# Shaping a minibinder against a bacterial MOSC domain-containing protein

The surface this binder covers on its target, a bacterial MOSC domain-containing protein, consists mainly of a helix and the loop that follows it. Aromatic and aliphatic side chains lie among acidic ones, and exposed backbone offers hydrogen bonds.

The target sequence: MTSARLIGIARHDRPHGPIQTVDHVGVTCTEGVHGDYRGALKPGRNRRQVTVMRAEDWFAAVEEVGLPVEWQERRVNLLVQGLKEWPPEPGQVMRVGAALALRINGECDPCKRMDALVDGLQRALRPGWRGGIIATVIADGDIALGDDVSVHVEAMTGSKA

The 92-residue starting minibinder: PLSEAESREVNYEAKMEVWYAMKAFAARLGVSEDSPDFKELVALFREFFYHSADDPAQDLELAEALREQDEERVAELLGPFAGRFRRWLARQ

Predicted starting complex, target first:
């Protein structure tokens, strides 16, 4: 079992709004991370409902650009530490704490706004999905800093179960 | 010995200490984070980090000097960037 942990939770209540970090939060299929504006967009179709980044990837990107920036300036929701790599296969599920489950949908592509923080940051975030992943909530849960994080390949049952 | 990942985390944390200390240092001089003077200071520290080998102990010493407003020690720790720092400081 991977010994990974949730070490950061961030949200913002409007596009380009101020970033808030919190120690705990509810996460639901209907709202994503509570208080995050993105989580309720495109009901039933939101592939980018929750975003997750590996701390190790942030450290590597910041090392390359030479200026430390706080991780939440990436504008992702969750920071996890201890995952060795992002999953190479589709259909993986990330579990956080006792109940939260997230279906991983793909790369969270770093946008040009990263270069407004530090020149070169967008490029530094591209290798190996350093900018994180996008996900959809498939089981509600409350989460807190320190929660265990794991990634599982679910049994393939085709496109419908 | 630390793994590569552990070393990156230690280096990151020490540089974050410098970053917070640099912001506090500028604020005590009345330099707004929105100002061109602040952006010049950021560029100076970014170039210092870019050209320096990772040294978290030295970074923590630099953060301490910044927190204490010890301008001469800050300049000394910035090595080849000392002159640029002193010129920046003189304009404040």
């Amino acid at each position: 079992m991977t010994s990974a942990r949730l070490i950061g939770i961030a949200r913002h209540d409007r596009p380009h709004g101020p970033i808030q970090t919190v120690d705990h939060v509810g996460v639901t299929c209907t709202e994503g991370v509570h208080g995050d504006y993105r989580g309720a967009l495109k009901p039933g179709r939101n592939r980018r409902q929750v975003t997750v980044m590996r701390a190790e990837d942030w450290f590597a990107a910041v090392e390359e650009v030479g200026l430390p920036v706080e991780w939440q300036e990436r504008r992702v929701n969750l920071l996890v530490q201890g995952l060795k790599e992002w999953p190479p296969e589709p259909g993986q599920v990330m579990r956080v704490g006792a109940a939260l489950a997230l279906r991983i949908n793909g790369e969270c592509d770093p946008c040009k706004r990263m270069d407004a923080l530090v020149d070169g940051l967008q490029r530094a975030l591209r290798p190996g999905w350093r900018g994180g992943i996008i996900a959809t909530v498939i089981a509600d849960g409350d989460i807190a800093l320190g929660d265990d994080v794991s990634v599982h390949v679910e049994a393939m049952t085709g496109s419908k179960a | 010995p630390l793994s590569e990942a552990e070393s990156r985390e230690v280096n990151y944390e020490a540089k974050m200490e410098v970053w917070y200390a640099m912001k506090a240092f500028a604020a005590r001089l009345g330099v707004s984070e929105d100002s061109p003077d602040f952006k010049e200071l950021v560029a100076l520290f970014r170039e210092f980090f870019y050209h320096s080998a990772d040294d978290p102990a030295q970074d923590l010493e630099l953060a301490e000097a910044l927190r204490e407003q010890d301008e001469e020690r800050v300049a000394e720790l910035l090595g080849p960037f000392a002159g640029r720092f002193r010129r920046w400081l003189a304009r404040q």

Every structure here is a prediction and every outcome is inferred from those predictions, with nothing measured. Each trial makes one change to the parent sequence, meaning the best design so far.

## V10R

What happens when V10, in the binder's first helix, becomes arginine? The ranking is essentially unchanged, and the parent sequence stays. Neither residue keeps a contact with the target, which probably explains why the added charge matters little.

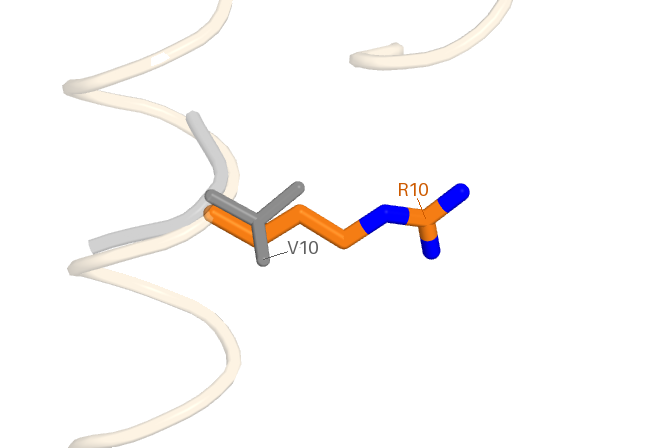
V10R, with the old side chain gray and the new one orange; target residues, blue in close-ups, are too distant to appear here. These views use one predicted model apiece and draw its polar contacts as dashes; the text counts only contacts that most of the models share.

## K15W

How does tryptophan fare in place of K15, further along that helix? It brings a large predicted loss. Lysine rests against target P68, whereas the variant cannot be placed reliably. A rigid double ring may fit poorly where a slender chain lies.

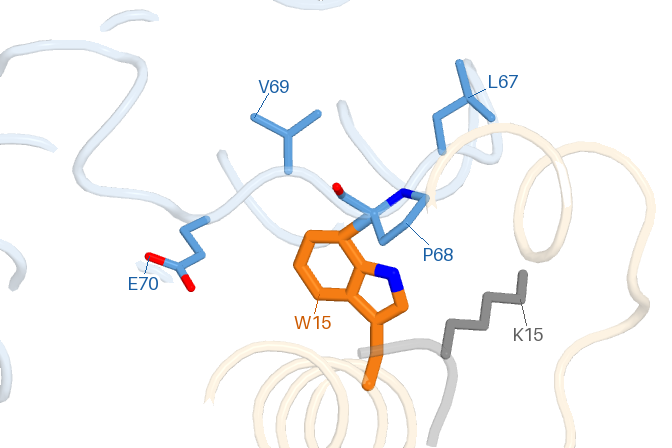
K15W beside target L67, P68, V69 and E70.

## E9A

What follows from trimming E9, also in the first helix, to alanine? Predicted affinity decreases. Glutamate lies against target F59 and hydrogen-bonds to target Q81. The variant's pose is uncertain, but a methyl group cannot supply that bond.

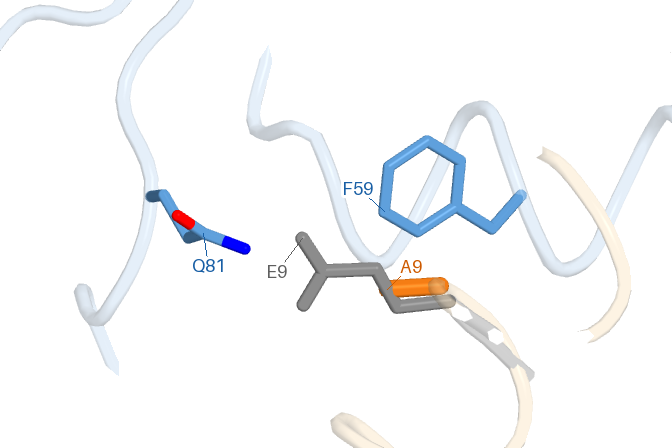
E9A with target F59 and Q81.

## A5D

Does aspartate help or hurt at A5, early in the first helix? It ranks better and joins the parent sequence. Alanine only grazes target E56, while aspartate settles against it. The fuller contact may help, but both residues are acidic, so the contacts do not fully explain the gain.

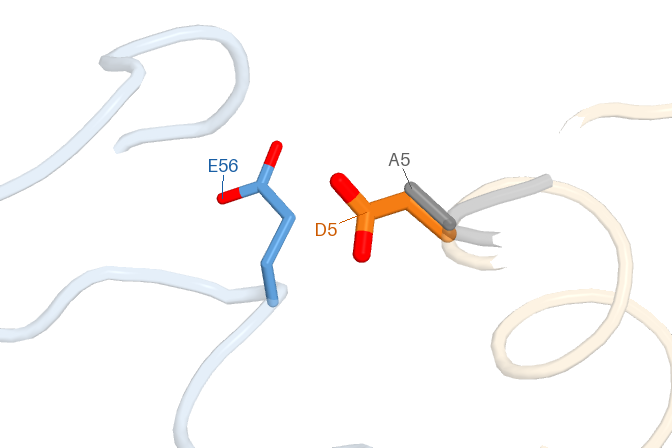
A5D next to target E56.

## R8Y

What if R8, a turn along, becomes tyrosine? The design ranks far worse. Arginine lies across target A60 and E63 and forms a salt bridge with the latter. Neutral tyrosine cannot pair charges, a likely reason that no dependable pose emerges.

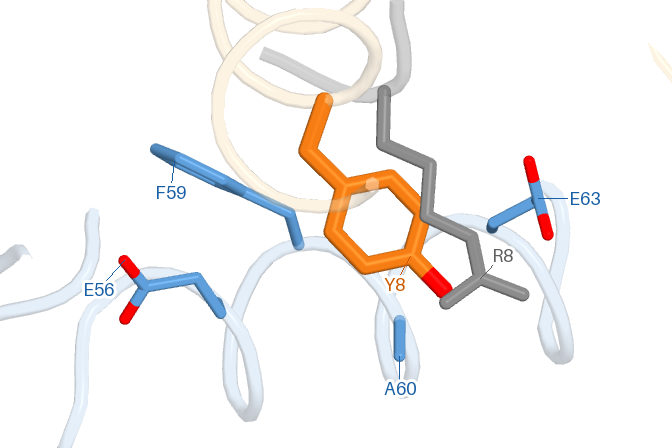
R8Y laid onto the earlier design's pose, with target E56, F59, A60 and E63.

## D54Y

And tyrosine in place of D54, in a binder loop? This is predicted to be damaging. Aspartate sits near the like-charged target E63, yet replacing it leaves the pose uncertain. The contacts do not explain this result.

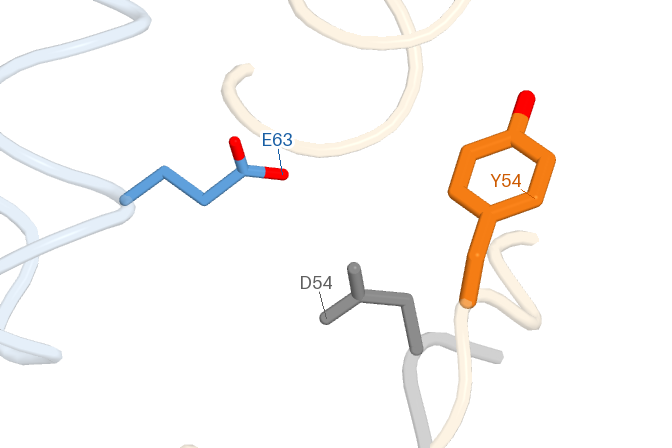
D54Y near target E63.

## W19V

What does shrinking W19 to valine do in the first helix? It gives a large predicted gain and is carried forward. Tryptophan leans on target L67; valine meets target P68 instead, and binder Y12 now reaches that proline too. The smaller side chain may let the helix sit more snugly against the loop.

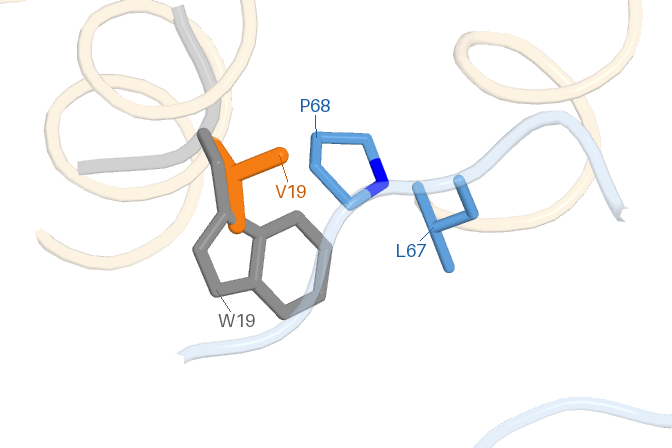
W19V with target L67 and P68.

## R8K

Can lysine stand in for R8? Predicted affinity decreases sharply. Arginine's salt bridge and packing give way to glancing contacts with target F59 and E63, although binder R46 picks up target G66. Positive charge alone seems insufficient without arginine's reach and broad guanidinium group.

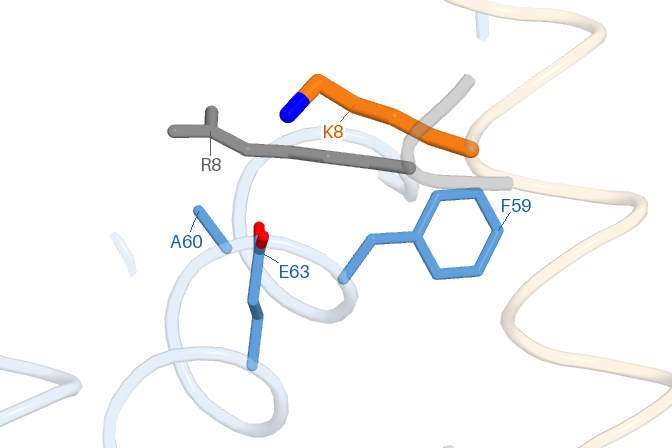
R8K among target F59, A60 and E63.

## E9D

How does the other acid, aspartate, do in place of E9? It comes out far behind in the prediction, with no trustworthy pose. Being one carbon shorter, it may be unable both to cover target F59 and to reach target Q81.

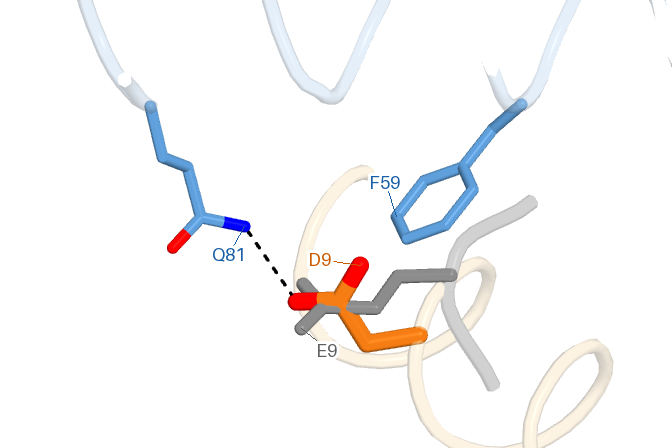
E9D beside target F59 and Q81.

## K15M

What about methionine, another unbranched chain, for K15? The predicted loss is large. Lysine's contact with target P68 gives way to an unresolved pose. Since tryptophan also loses, bulk alone is an unlikely explanation; the charged amine may matter, though the contacts show no partner for it.

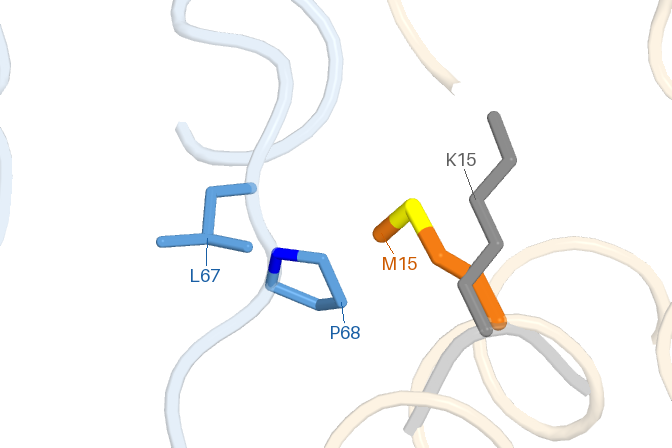
K15M laid onto the earlier design's pose, with target L67 and P68.

## E9M

Does methionine suit the position of E9? It ranks far worse. Contact with target F59 survives, and binder R8 now touches that ring too, but the hydrogen bond to target Q81 disappears. Nonpolar contact apparently cannot make up for it.

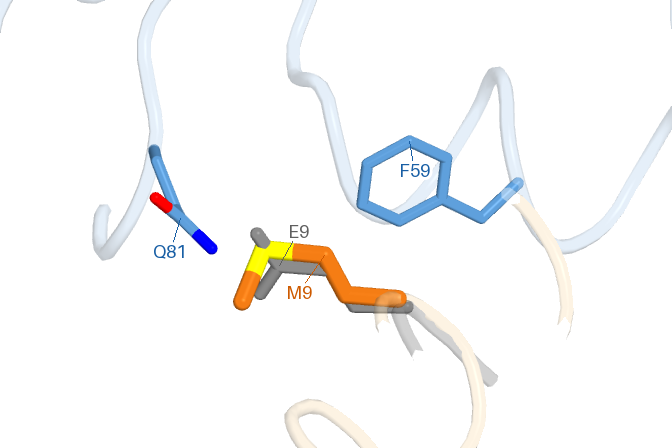
E9M with target F59 and Q81.

## F49I

What happens when F49, in the binder's second helix, becomes isoleucine? The result is a predicted loss. Phenylalanine covers target P68, whereas isoleucine meets target G66 instead. Aromatic faces pair well with proline rings, and giving up that pairing may be the cost.

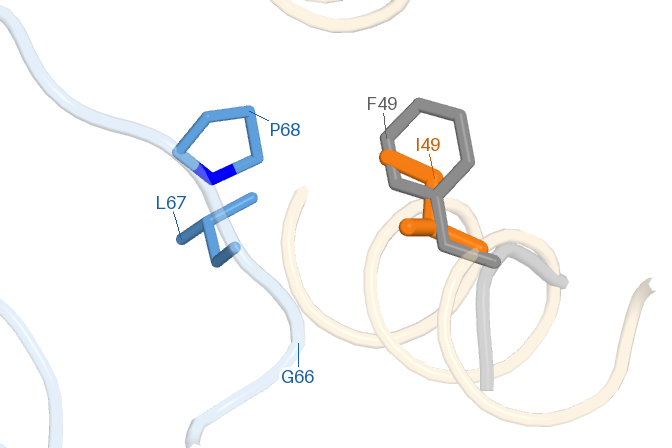
F49I beside target G66, L67 and P68.

## E9I

How does branched isoleucine fare in place of E9? It is predicted to be very damaging. It keeps target F59 but loses the bond to Q81. Binder D5 and R8 also lose packing against the target helix, while binder V19, R46 and F49 gain contacts on the target loop, suggesting a shifted fit.

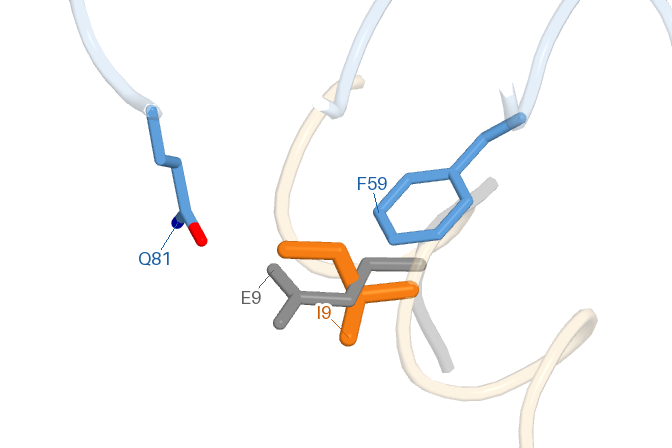
E9I near target F59 and Q81.

## P36E

Does exchanging P36 for glutamate in the second helix matter? The change is predicted to be tolerated, ranking about level, and is not kept. Neither residue engages the target steadily, so the interface probably feels little difference.

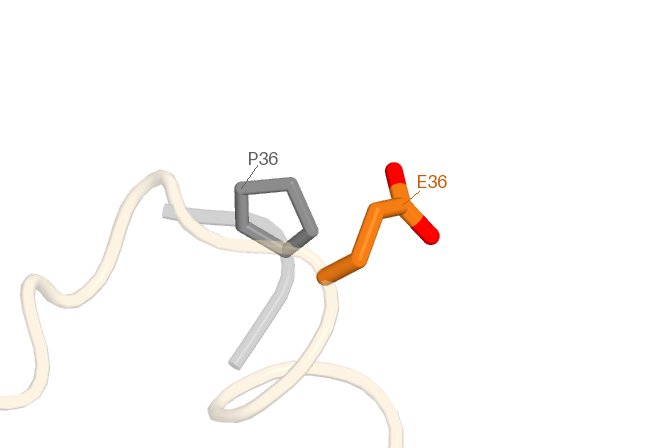
P36E, with no target residue near enough to draw.

## R8Y with V19 present

Does tyrosine at binder position 8 behave differently now that the parent sequence carries V19? Again it ranks far worse. The pose is unreliable, and tyrosine cannot reproduce arginine's salt bridge to target E63, which seems to matter in both backgrounds.

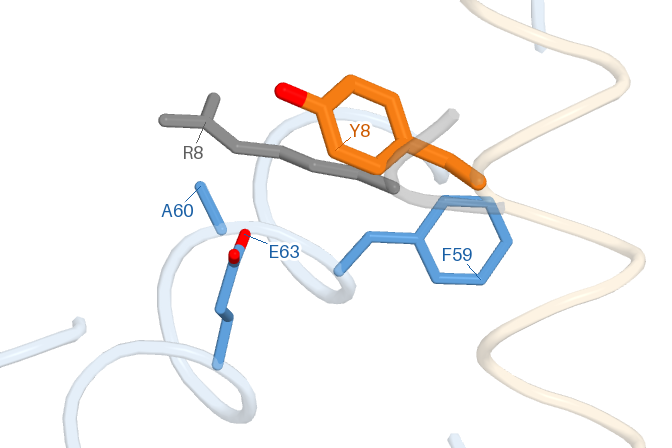
R8Y with target F59, A60 and E63.

## Y50K

What comes of turning Y50, in the second helix, into lysine? Predicted affinity increases, and the change is kept. Tyrosine has no lasting target contact, while lysine lies against target G66 and binder F49 gains target L67. A flexible chain may follow this loop more easily than a ring.

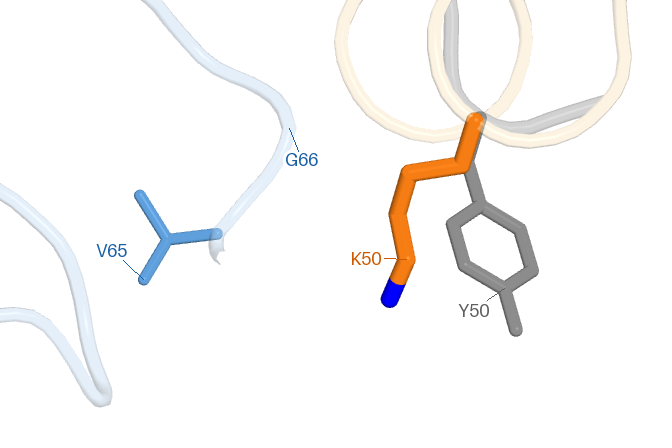
Y50K beside target V65 and G66.

## E13Y

How does tyrosine do in place of E13, in the first helix? It comes out ahead in the prediction and enters the parent sequence. Glutamate makes no consistent contact, but tyrosine reaches target F59, plausibly burying more of that aromatic ring.

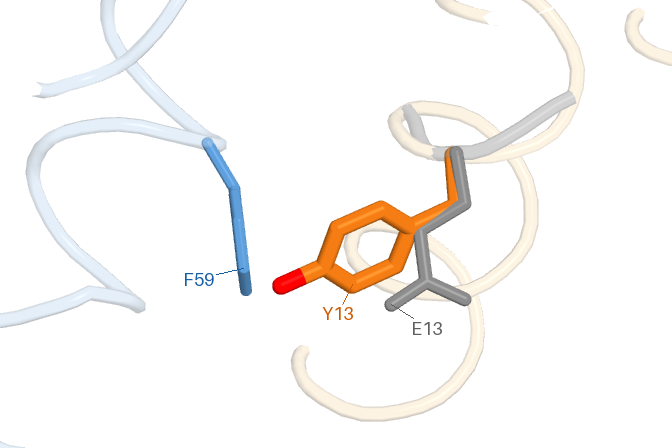
E13Y next to target F59.

## What this target wants from a binder

The best design combines A5D, E13Y, W19V and Y50K. It ranks far better than the start, and its interface is predicted with confidence.

Its sequence: PLSEDESREVNYYAKMEVVYAMKAFAARLGVSEDSPDFKELVALFREFFKHSADDPAQDLELAEALREQDEERVAELLGPFAGRFRRWLARQ

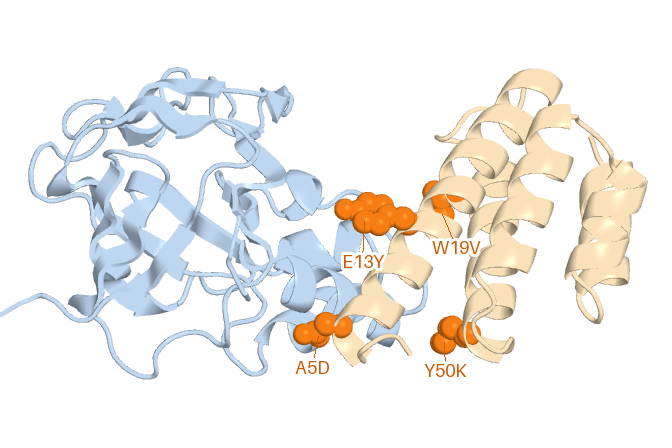
The whole final complex, with the target pale blue, the binder pale orange and side chains that differ from the start as orange spheres.

Along the target helix, the predictions favor arginine at binder position 8, paired with target E63, and glutamate at 9, spanning target F59 and the strand residue Q81. They also prefer aspartate to alanine at 5, beside target E56, and tyrosine to glutamate at 13, against target F59.

Around target P68, they favor lysine at binder position 15, compact valine at 19 and aromatic phenylalanine at 49, with lysine at 50 reaching target G66.

Other modelled contacts persist from the start, though no trial tests them. Binder Y12 nestles against target W58, F59 and V62 and hydrogen-bonds to W58 and the V69 backbone. Binder M16 covers target P68 through E70, binder Y20 hydrogen-bonds to target E70, and binder R46 bonds to the backbone of target V65 and D119.

The predictions disfavor tryptophan at binder positions 15 and 19, isoleucine at 49, tyrosine at 54, and the uncharged replacements tried at 8, 9 and 15. Even lysine for R8 and aspartate for E9 bring large predicted losses, so this surface appears to ask for a particular length and shape as well as charge.